Learning an antibody interface on a DUF5655 domain-containing protein

The target is a DUF5655 domain-containing protein from Archaea, and the sequence shown may be just one domain of it. DUF stands for "domain of unknown function". The binder is an antibody Fv, a heavy-chain variable domain paired with a light-chain one. Residues are numbered sequentially along each chain as shown.

Target sequence: MGKFGEGVRTSPTDTYLSILKGGKKFAVVQATSNRLDIGIKLKGVPAKGRFEDSGPWKGMVTHRVRISDPKQIDAELFTWLKQAYDKA

Starting antibody: VH: QVQLQQSGPELVKPGASVKISCKASGYYLQFHWISWVKQRPGEGPEWIGRIQSLFDVKSSTGKFKDKATLTADKSSNTAYIHLSSLTSEDSAVYFCARISGDPGMDYWGQGTTLTVSS VL: DIQMTQSPASLSASVGEAVTITCRLSENVGDYLAWYQQKQGKSPQLLVYRASNLFEGVPSRFSGSGSGTQFSLKINSLQPEDFGTYYCQHRYSLPTTFGGGTKLEIK

Here is the predicted structure of the unmutated complex.
Amino acid sequence: MGKFGEGVRTSPTDTYLSILKGGKKFAVVQATSNRLDIGIKLKGVPAKGRFEDSGPWKGMVTHRVRISDPKQIDAELFTWLKQAYDKA
Amino acid sequence: QVQLQQSGPELVKPGASVKISCKASGYYLQFHWISWVKQRPGEGPEWIGRIQSLFDVKSSTGKFKDKATLTADKSSNTAYIHLSSLTSEDSAVYFCARISGDPGMDYWGQGTTLTVSS
Amino acid sequence: DIQMTQSPASLSASVGEAVTITCRLSENVGDYLAWYQQKQGKSPQLLVYRASNLFEGVPSRFSGSGSGTQFSLKINSLQPEDFGTYYCQHRYSLPTTFGGGTKLEIK
Repeated sequence: MGKFGEGVRTSPTDTYLSILKGGKKFAVVQATSNRLDIGIKLKGVPAKGRFEDSGPWKGMVTHRVRISDPKQIDAELFTWLKQAYDKA
Repeated sequence: QVQLQQSGPELVKPGASVKISCKASGYYLQFHWISWVKQRPGEGPEWIGRIQSLFDVKSSTGKFKDKATLTADKSSNTAYIHLSSLTSEDSAVYFCARISGDPGMDYWGQGTTLTVSS
Repeated sequence: DIQMTQSPASLSASVGEAVTITCRLSENVGDYLAWYQQKQGKSPQLLVYRASNLFEGVPSRFSGSGSGTQFSLKINSLQPEDFGTYYCQHRYSLPTTFGGGTKLEIK
């Protein structure tokens, strides 16, 4: 997660965090009640398992990963973020 | 049960520094933004800044840029504000507050009174 | 920074009365406006978010309304526990700012 901090910019509102590469959004982050939701922009990859369809963020991102435990911030998540970053 | 427990009151001399802690329980600190808010007696709250420790992202107002440094320690589930070069104008109650998406500042610490006395 | 003006600055009312507190802003914030209650010596407590949504556990006698540059908080059938200071806050842009407060005293 720290590796993407260099490209991270906050939204104009206090509601979510946009993650950008060269001005292009490839991920968004929002805390809900007791969960962290990470939206990932990765066209052409089917939803499977934890890599869900985007839910409420249709149009901004293509997929959503729901994080309820810090252990779910893992290599699999970083792989999706890396792929999205590379395609941005 | 979400709770934010702040460190106790501080009485310090001008020119000193202080570090105020905000320990979260009932949730994982790194999931939410933590905001810090200053409130002088008889005045409204004043937003200092916020930190998201998972992405090591912070923002603050220009007024507090050289006054306040926000940090967090994920292993202890604790956020911190470090206030430097203190003057009597820094005397206030300081609050931490958790930020959730739409609701905003949904849970607050109990506040930490800072008194800067010459 | 978005300027916020609350009115009235202070207000006295009796138990059972209805009161309305107003927040005016220098810029259009859509519905990104929250209301807080703060009792003396305590932290602020969220009452209303996004102009009109009641936060969980807040009694239904509280209601928020408005959009853009003018918002109101209404308390119907005032109870003794409602005394304190009320603040509006916008969350439209950074920095987020708070109103100057409305002190509500129970007669």

The site on the target is a mixed surface. Loops supply Met1, Thr13, Asp14, Thr15, Thr32, Ser33, Arg35, Ser68, Asp69 and Ile73. Strands add Thr10, Pro12, Leu17, Val29, Gln30, Ala31, Leu36 and Ile67, and helices add Pro70 and Phe78. A binder therefore meets greasy patches, exposed backbone and a few charges.

Structures and binding effects alike are computed, not measured, and may be mistaken. The reference is the best design so far, beginning with the starting antibody. Each variant is compared with it and replaces it only if it ranks better.

What happens when the reference takes heavy-chain H32W/W33Y in CDR-H1 and G101Y in CDR-H3?

Prediction: the combination is predicted to be severely damaging, so the reference stays. In the reference, His32 rests on the target's Ala31 and its side chain hydrogen-bonds to the backbone of Thr32 and Ser33. Trp33 covers the target's Thr10 and Leu17, and Gly101 pairs backbone to backbone with Ala31. The variant has no reliably modelled docking. Added bulk at 32 and 101 may crowd these close contacts, but the three effects cannot be separated.

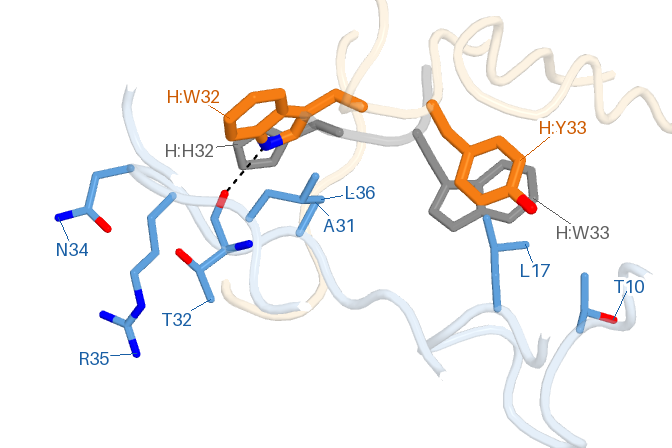
Heavy-chain H32W/W33Y in close-up, with old side chains gray, new ones orange and target residues, including Leu17, Ala31 and Thr32, blue. Throughout, dashed lines are the polar contacts of just the one model drawn; only those that persist from model to model count as bonds in the text.

What if heavy-chain Q52N/F55P in CDR-H2 and I99V in CDR-H3 are joined by light-chain T96Y in CDR-L3?

Prediction: this variant is also predicted to be severely damaging, and the reference is kept. Heavy-chain Phe55 lies against the target's Leu17, Ile19 and Val29. Ile99 only grazes Asp14, while Gln52 and light-chain Thr96 have no lasting contact. The model finds no dependable placement for the new side chains. A likely factor is that proline offers less greasy surface than phenylalanine, though the other substitutions may contribute.

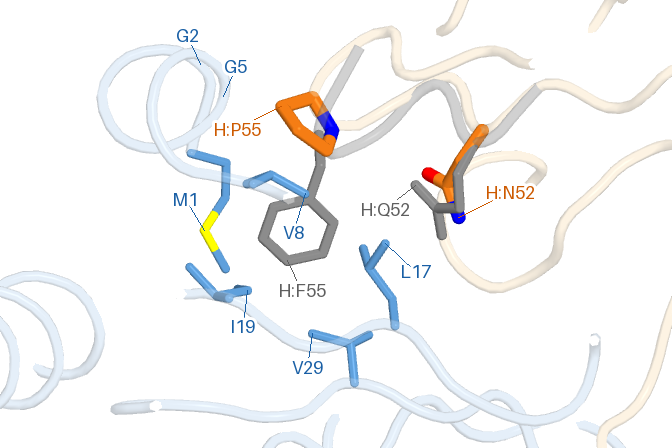
Heavy-chain Q52N/F55P, laid onto the earlier design's pose, near the target's Leu17, Ile19 and Val29.

What does the single heavy-chain substitution F31Y in CDR-H1 do?

Prediction: it is predicted to be highly damaging, and the reference is unchanged. Phe31 sits among the target's Arg35, Leu36, Ile67, Ser68, Asp69 and Pro70. Tyrosine keeps the aromatic ring and adds one hydroxyl, yet the docked arrangement is no longer modelled with confidence. The inference is that this enclosed spot has little room for an added polar group.

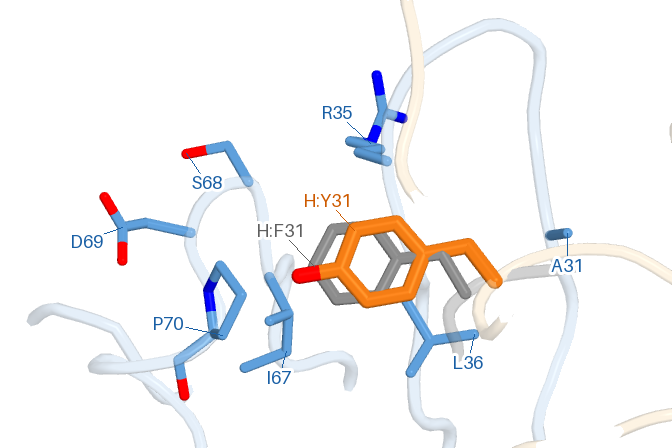
Heavy-chain F31Y beside the target's Leu36, Ile67, Asp69 and Pro70.

What does heavy-chain Q30I, next door in CDR-H1, do on its own?

Prediction: it is predicted to be damaging, though less drastically, so the reference stands. Gln30 makes only slight contact with the target's Pro70, and the variant's own pose is uncertain. Swapping a polar side chain for a greasy one near proline sounds reasonable, and these contacts do not explain the loss.

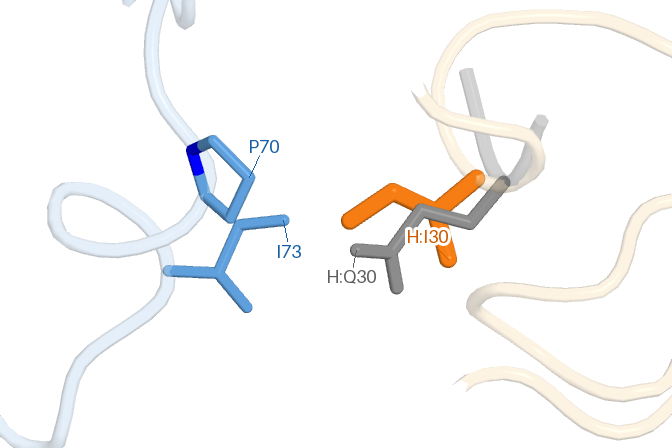
Heavy-chain Q30I near the target's Pro70 and Ile73.

What follows from heavy-chain R50H in CDR-H2 and G101P in CDR-H3, together with light-chain R91Y/Y92D in CDR-L3?

Prediction: the set is predicted to be profoundly damaging, and the reference remains. Heavy-chain Arg50 forms a salt bridge with the target's Asp14, and the light-chain Arg91 side chain hydrogen-bonds to that residue's backbone. Gly101 pairs with the backbone of Ala31, and light-chain Tyr92 brushes Pro12 and Thr13. No trustworthy docking survives. Removing two arginines from around an acidic residue probably hurts, but no single substitution can be blamed.

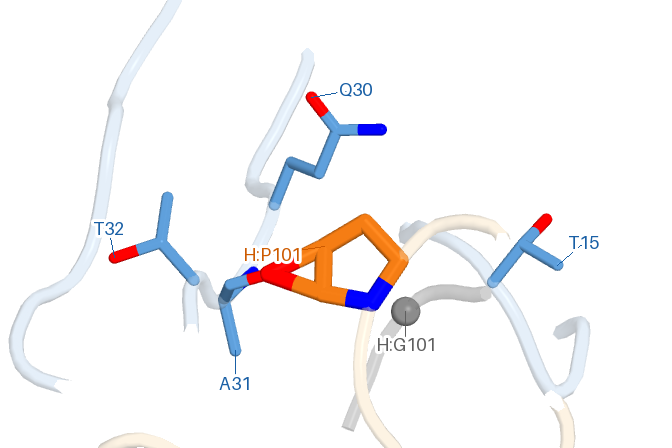
Heavy-chain G101P near the target's Gln30, Ala31 and Thr32.

How does the reference respond to heavy-chain R98Q in CDR-H3 with light-chain Y92W in CDR-L3?

Prediction: the pair is predicted to be very damaging, and it is not adopted. The Arg98 side chain hydrogen-bonds to the backbone of the target's Ser33, while light-chain Tyr92 has only glancing contact with Pro12 and Thr13. The model cannot place either replacement securely. Glutamine is shorter and uncharged, so it may not replace arginine's interaction, although the tryptophan could also matter.

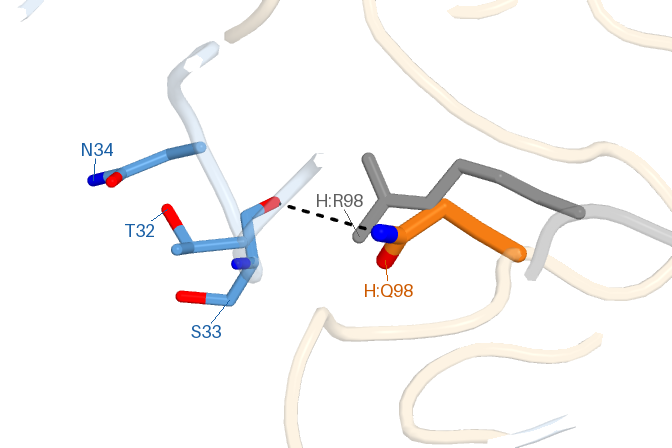
Heavy-chain R98Q near the target's Thr32, Ser33 and Asn34.

What does heavy-chain S100F in CDR-H3 do by itself?

Prediction: it is predicted to be damaging, and the reference holds. Ser100 is a small residue lightly touching the target's Ala31 and Thr32. With phenylalanine there, the pose becomes unreliable. The simplest inference is size: a large ring may not fit where a small side chain sits close to the target.

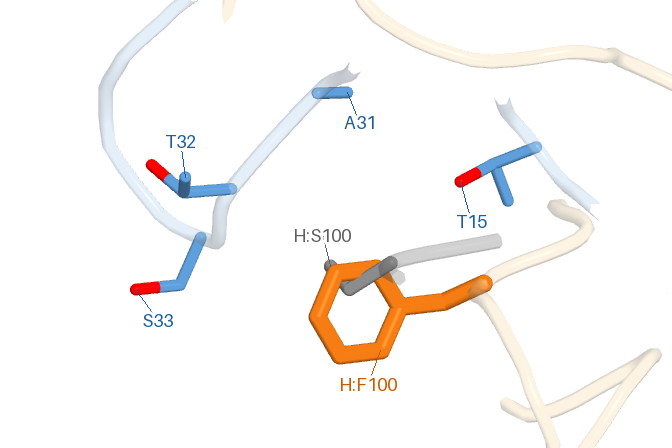
Heavy-chain S100F near the target's Ala31, Thr32 and Ser33.

What if heavy-chain W33P in CDR-H1 is combined with light-chain S93Y/L94D in CDR-L3?

Prediction: the combination is predicted to be advantageous and becomes the new reference. Pro33 keeps contact with the target's Leu17 but gives up Thr10. Light-chain Tyr93, replacing a serine that only skimmed Pro12, now lies against Arg9 and hydrogen-bonds to it. Asp94 has no lasting contact. Elsewhere, heavy-chain Gln30 reaches Ile73, and Arg50 and Gln52 reach Leu17, while Phe55 loses Leu17 and Arg98 loses its bond to Ser33. The new tyrosine contact may help offset the losses, but the three substitutions are not separated.

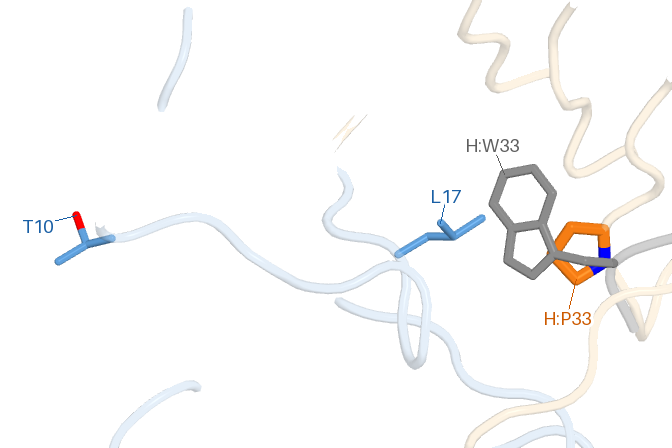
Heavy-chain W33P near the target's Thr10 and Leu17.

What do heavy-chain S100T/D102M in CDR-H3 and light-chain Y32F in CDR-L1 do together?

Prediction: they are predicted to be tolerated, with next to no net change, so the reference is retained. Thr100 settles against the target's Thr32, where Ser100 just touched Ala31. Residue 102 shifts its slight contact from Thr15 to Asp14, and light-chain residue 32 moves from Thr15 to Asp14. Light-chain Arg50 also gains a salt bridge with Asp14. These modest gains do not show up in the ranking, and the contacts do not say why.

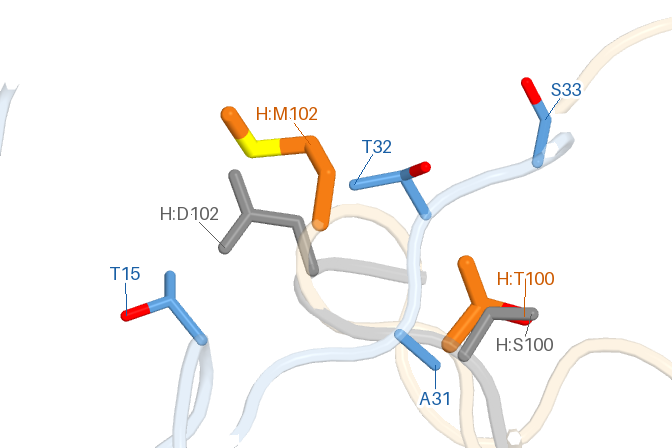
Heavy-chain S100T/D102M near the target's Thr15, Ala31 and Thr32.

What happens with heavy-chain F31K in CDR-H1, G101H in CDR-H3 and light-chain E27V in CDR-L1?

Prediction: this trio is predicted to be extremely damaging, and the reference does not move. Phe31 still nestles against the target's Leu36, Ile67, Ser68, Asp69 and Pro70. Gly101 still pairs with the Ala31 backbone, and light-chain Glu27 forms a salt bridge with Arg9. The model offers no believable docking for the variant. Lysine's charge probably suits the greasy part of the Phe31 site poorly, but the other two substitutions also put contacts at risk.

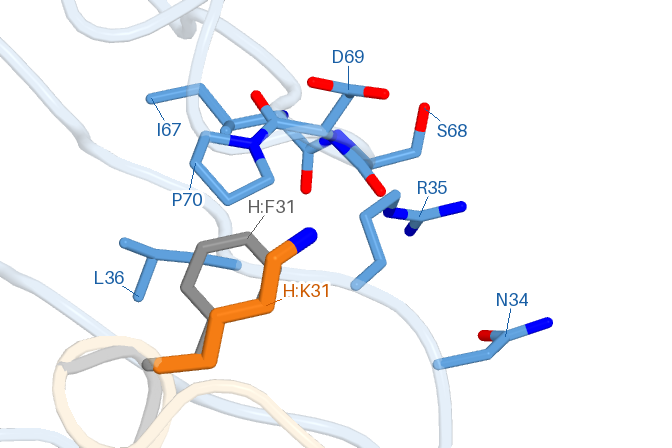
Heavy-chain F31K, laid onto the earlier design's pose, near the target's Leu36, Ile67 and Pro70.

What if heavy-chain Q30I, S100T and P103I are made together with light-chain Y32F?

Prediction: the set is predicted to be advantageous and is carried forward as the reference. Ile30 in CDR-H1 touches the target's Ile73 more lightly than Gln30 did. In CDR-H3, Thr100 gains contact with Thr32, while residue 103 has no lasting contact before or after. Light-chain Phe32 in CDR-L1 keeps tyrosine's place against Thr15. Threonine's extra methyl may help at position 100, but the gain belongs to the set. Q30I was damaging alone in the starting antibody, so its effect may depend on its surroundings.

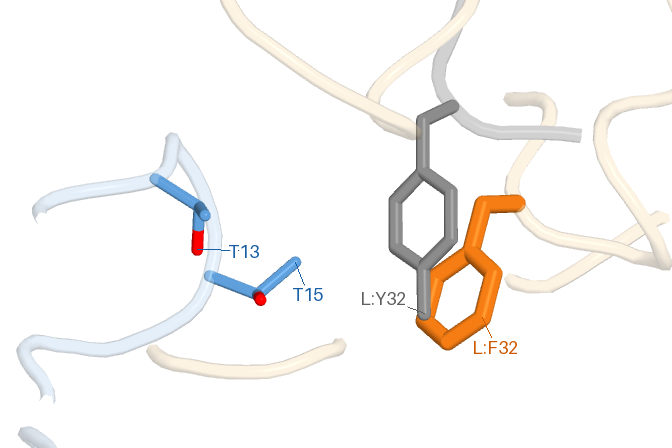
Light-chain Y32F near the target's Thr13 and Thr15.

How does the reference take heavy-chain I30E/P33W in CDR-H1, Q52S in CDR-H2 and light-chain D94L in CDR-L3?

Prediction: the group is predicted to be gravely damaging and is dropped. Ile30 and Pro33 make slight contact with the target's Ile73 and Ala31, light-chain Asp94 grazes Thr13 and Asp14, and Gln52 has no steady partner. P33W and D94L restore starting residues, yet the variant has no secure pose. Placing a charged glutamate near Ile73 is one plausible cost among several.

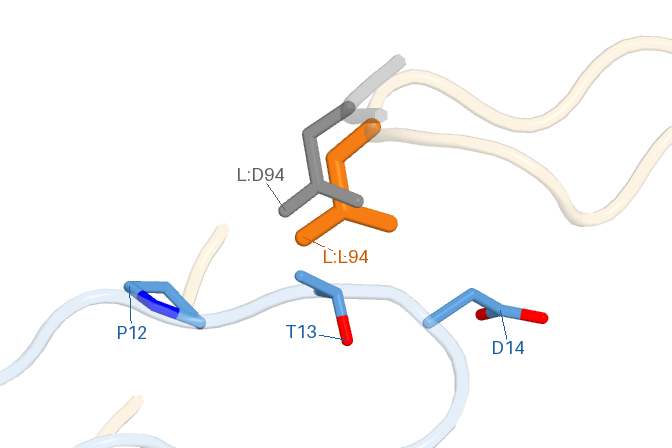
Light-chain D94L near the target's Pro12, Thr13 and Asp14.

What comes of heavy-chain I30V/S35L in CDR-H1 with I99V in CDR-H3?

Prediction: the combination is predicted to be damaging, and the reference stays in place. Val30 loses the light touch on the target's Ile73, and Val99 contacts Asp14 less firmly than Ile99 while brushing Ala31. Residue 35 has no steady target contact either way. Light-chain Thr96 gains contact with Asp14. The shifts are small and mixed, and they do not identify a cause.

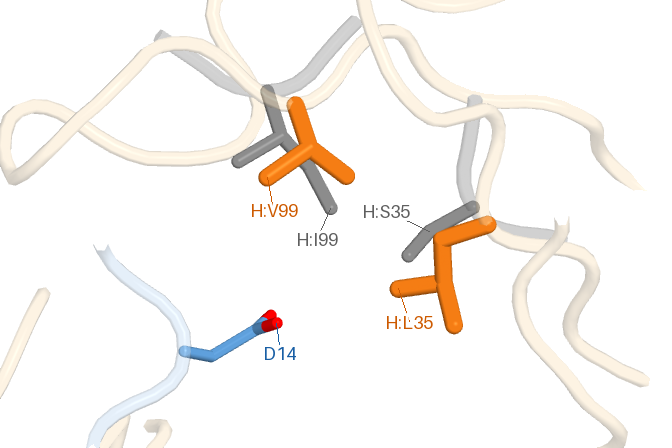
Heavy-chain S35L/I99V near the target's Asp14.

What does light-chain Y92E in CDR-L3 do alone?

Prediction: it is predicted to be advantageous, and Glu92 joins the reference. Neither the tyrosine nor the glutamate has a lasting target contact. Other residues gain some: heavy-chain Val57 meets the target's Thr10, heavy-chain Asp102 hydrogen-bonds to Gln30, and light-chain Thr96 lies against Asp14. Because this substitution is tested alone, the benefit can be assigned to it, but the contacts do not reveal how it arises.

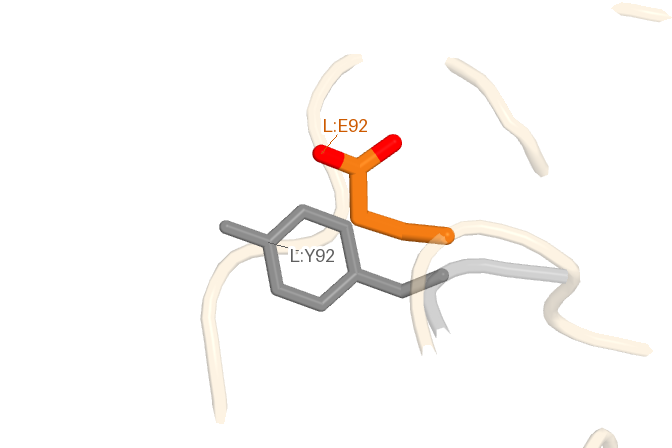
Light-chain Y92E, with no target residue close enough to be drawn.

What does heavy-chain D102M in CDR-H3 do alone?

Prediction: it is predicted to be tolerated, with the ranking about level, so the reference keeps Asp102. The aspartate's hydrogen bond to the target's Gln30 disappears, and methionine makes slight contact with Thr15 and Gln30 instead. Methionine's long, greasy side chain may make up for the lost polar contact.

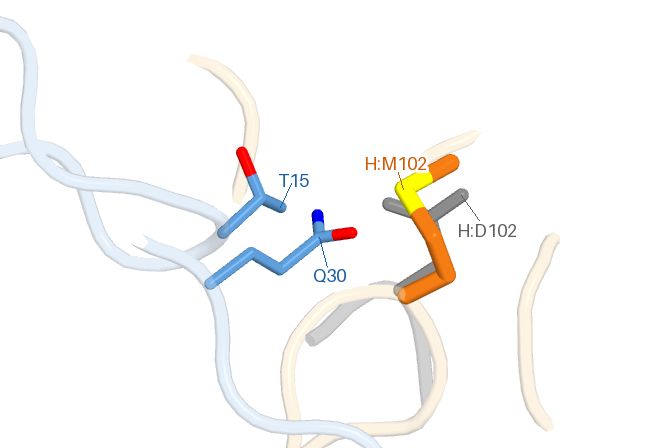
Heavy-chain D102M near the target's Thr15 and Gln30.

What if the same heavy-chain D102M is paired with I99V?

Prediction: the pair is predicted to be advantageous and becomes the reference. Val99 now sits firmly against the target's Asp14, Met102 against Gln30, and the Arg98 side chain regains its hydrogen bond to the Ser33 backbone. Since D102M alone changes little, the gain seems to need I99V, perhaps because the smaller valine lets the loop settle better. I99V is never tested alone, so its own share remains unknown.

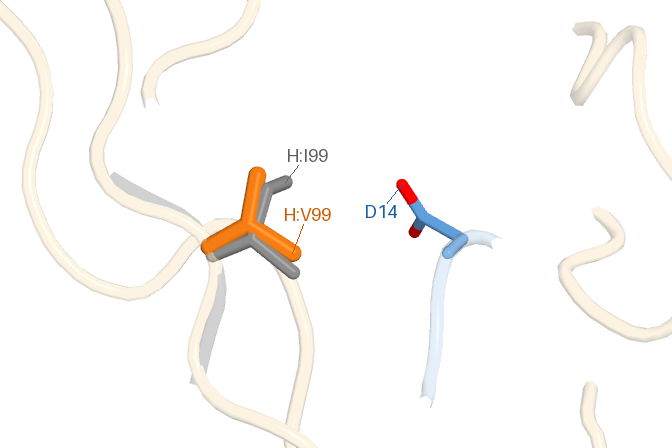
Heavy-chain I99V near the target's Asp14.

What does heavy-chain I103T in CDR-H3 do to this design?

Prediction: it is predicted to be tolerated, with no meaningful change, and the reference keeps Ile103. The isoleucine's light touch on the target's Ser33 is lost, while light-chain Gln89 gains a hydrogen bond to Asp14. Position 103 lies at the margin of the interface, which may be why a polar replacement matters little.

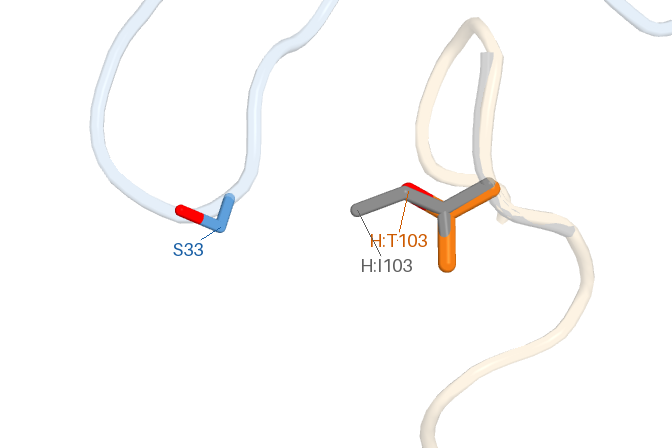
Heavy-chain I103T near the target's Ser33.

The overall best is the design that gained heavy-chain I99V/D102M. It is predicted to be far better than the starting antibody, and its interface is modelled with confidence.

Final antibody: VH: QVQLQQSGPELVKPGASVKISCKASGYYLIFHPISWVKQRPGEGPEWIGRIQSLFDVKSSTGKFKDKATLTADKSSNTAYIHLSSLTSEDSAVYFCARVTGMIGMDYWGQGTTLTVSS VL: DIQMTQSPASLSASVGEAVTITCRLSENVGDFLAWYQQKQGKSPQLLVYRASNLFEGVPSRFSGSGSGTQFSLKINSLQPEDFGTYYCQHREYDPTTFGGGTKLEIK

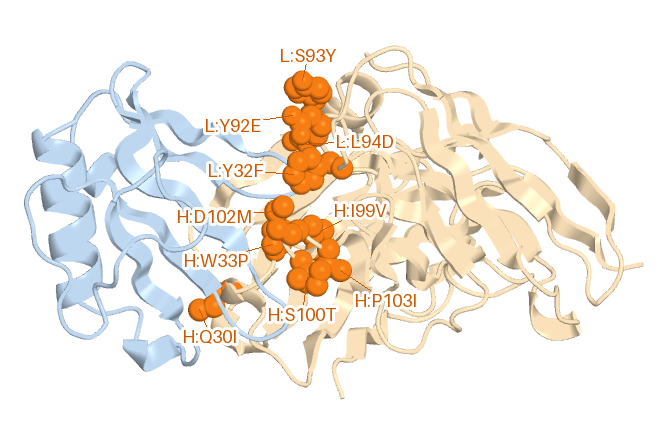
The whole final complex, with the target pale blue, the binder pale orange and the side chains that differ from the start shown as orange spheres.

What does this target want from a binder? In CDR-H1, the predictions favor phenylalanine at heavy-chain 31, against the target's Arg35, Leu36, Ile67, Ser68 and Asp69. Even tyrosine alone is strongly disfavored. His32 suits the neighboring backbone at Thr32. Proline at 33 belongs to a favorable set, while the sets with tyrosine or tryptophan there do poorly. Position 30 depends on context.

Around the target's Asp14, the predictions favor positive charge from heavy-chain Arg50 and light-chain Arg91, though their replacements were tested only together. In CDR-H2, greasy side chains carry the contact: Leu54 against Ile73, Phe55 against Met1 and Val29, and Val57 against Thr10, Pro12 and Leu17. Of these, only Phe55 was varied, and only within a group.

In CDR-H3, small residues look best close to the target's Ala31 and Thr32. Phenylalanine at 100 is disfavored on its own, whereas threonine is accepted within sets. Every set that replaces Gly101 fares badly. Arg98 is worth keeping for the Ser33 backbone, and Val99 with Met102 is favored as a pair. On the light chain, Glu92 is favored on its own evidence, without direct contact, while Phe32, Tyr93 and Asp94 are supported only as parts of sets.

The predictions advise against adding polarity or charge at heavy-chain 31, bulk at 100 or 101, and stripping the arginines from around Asp14.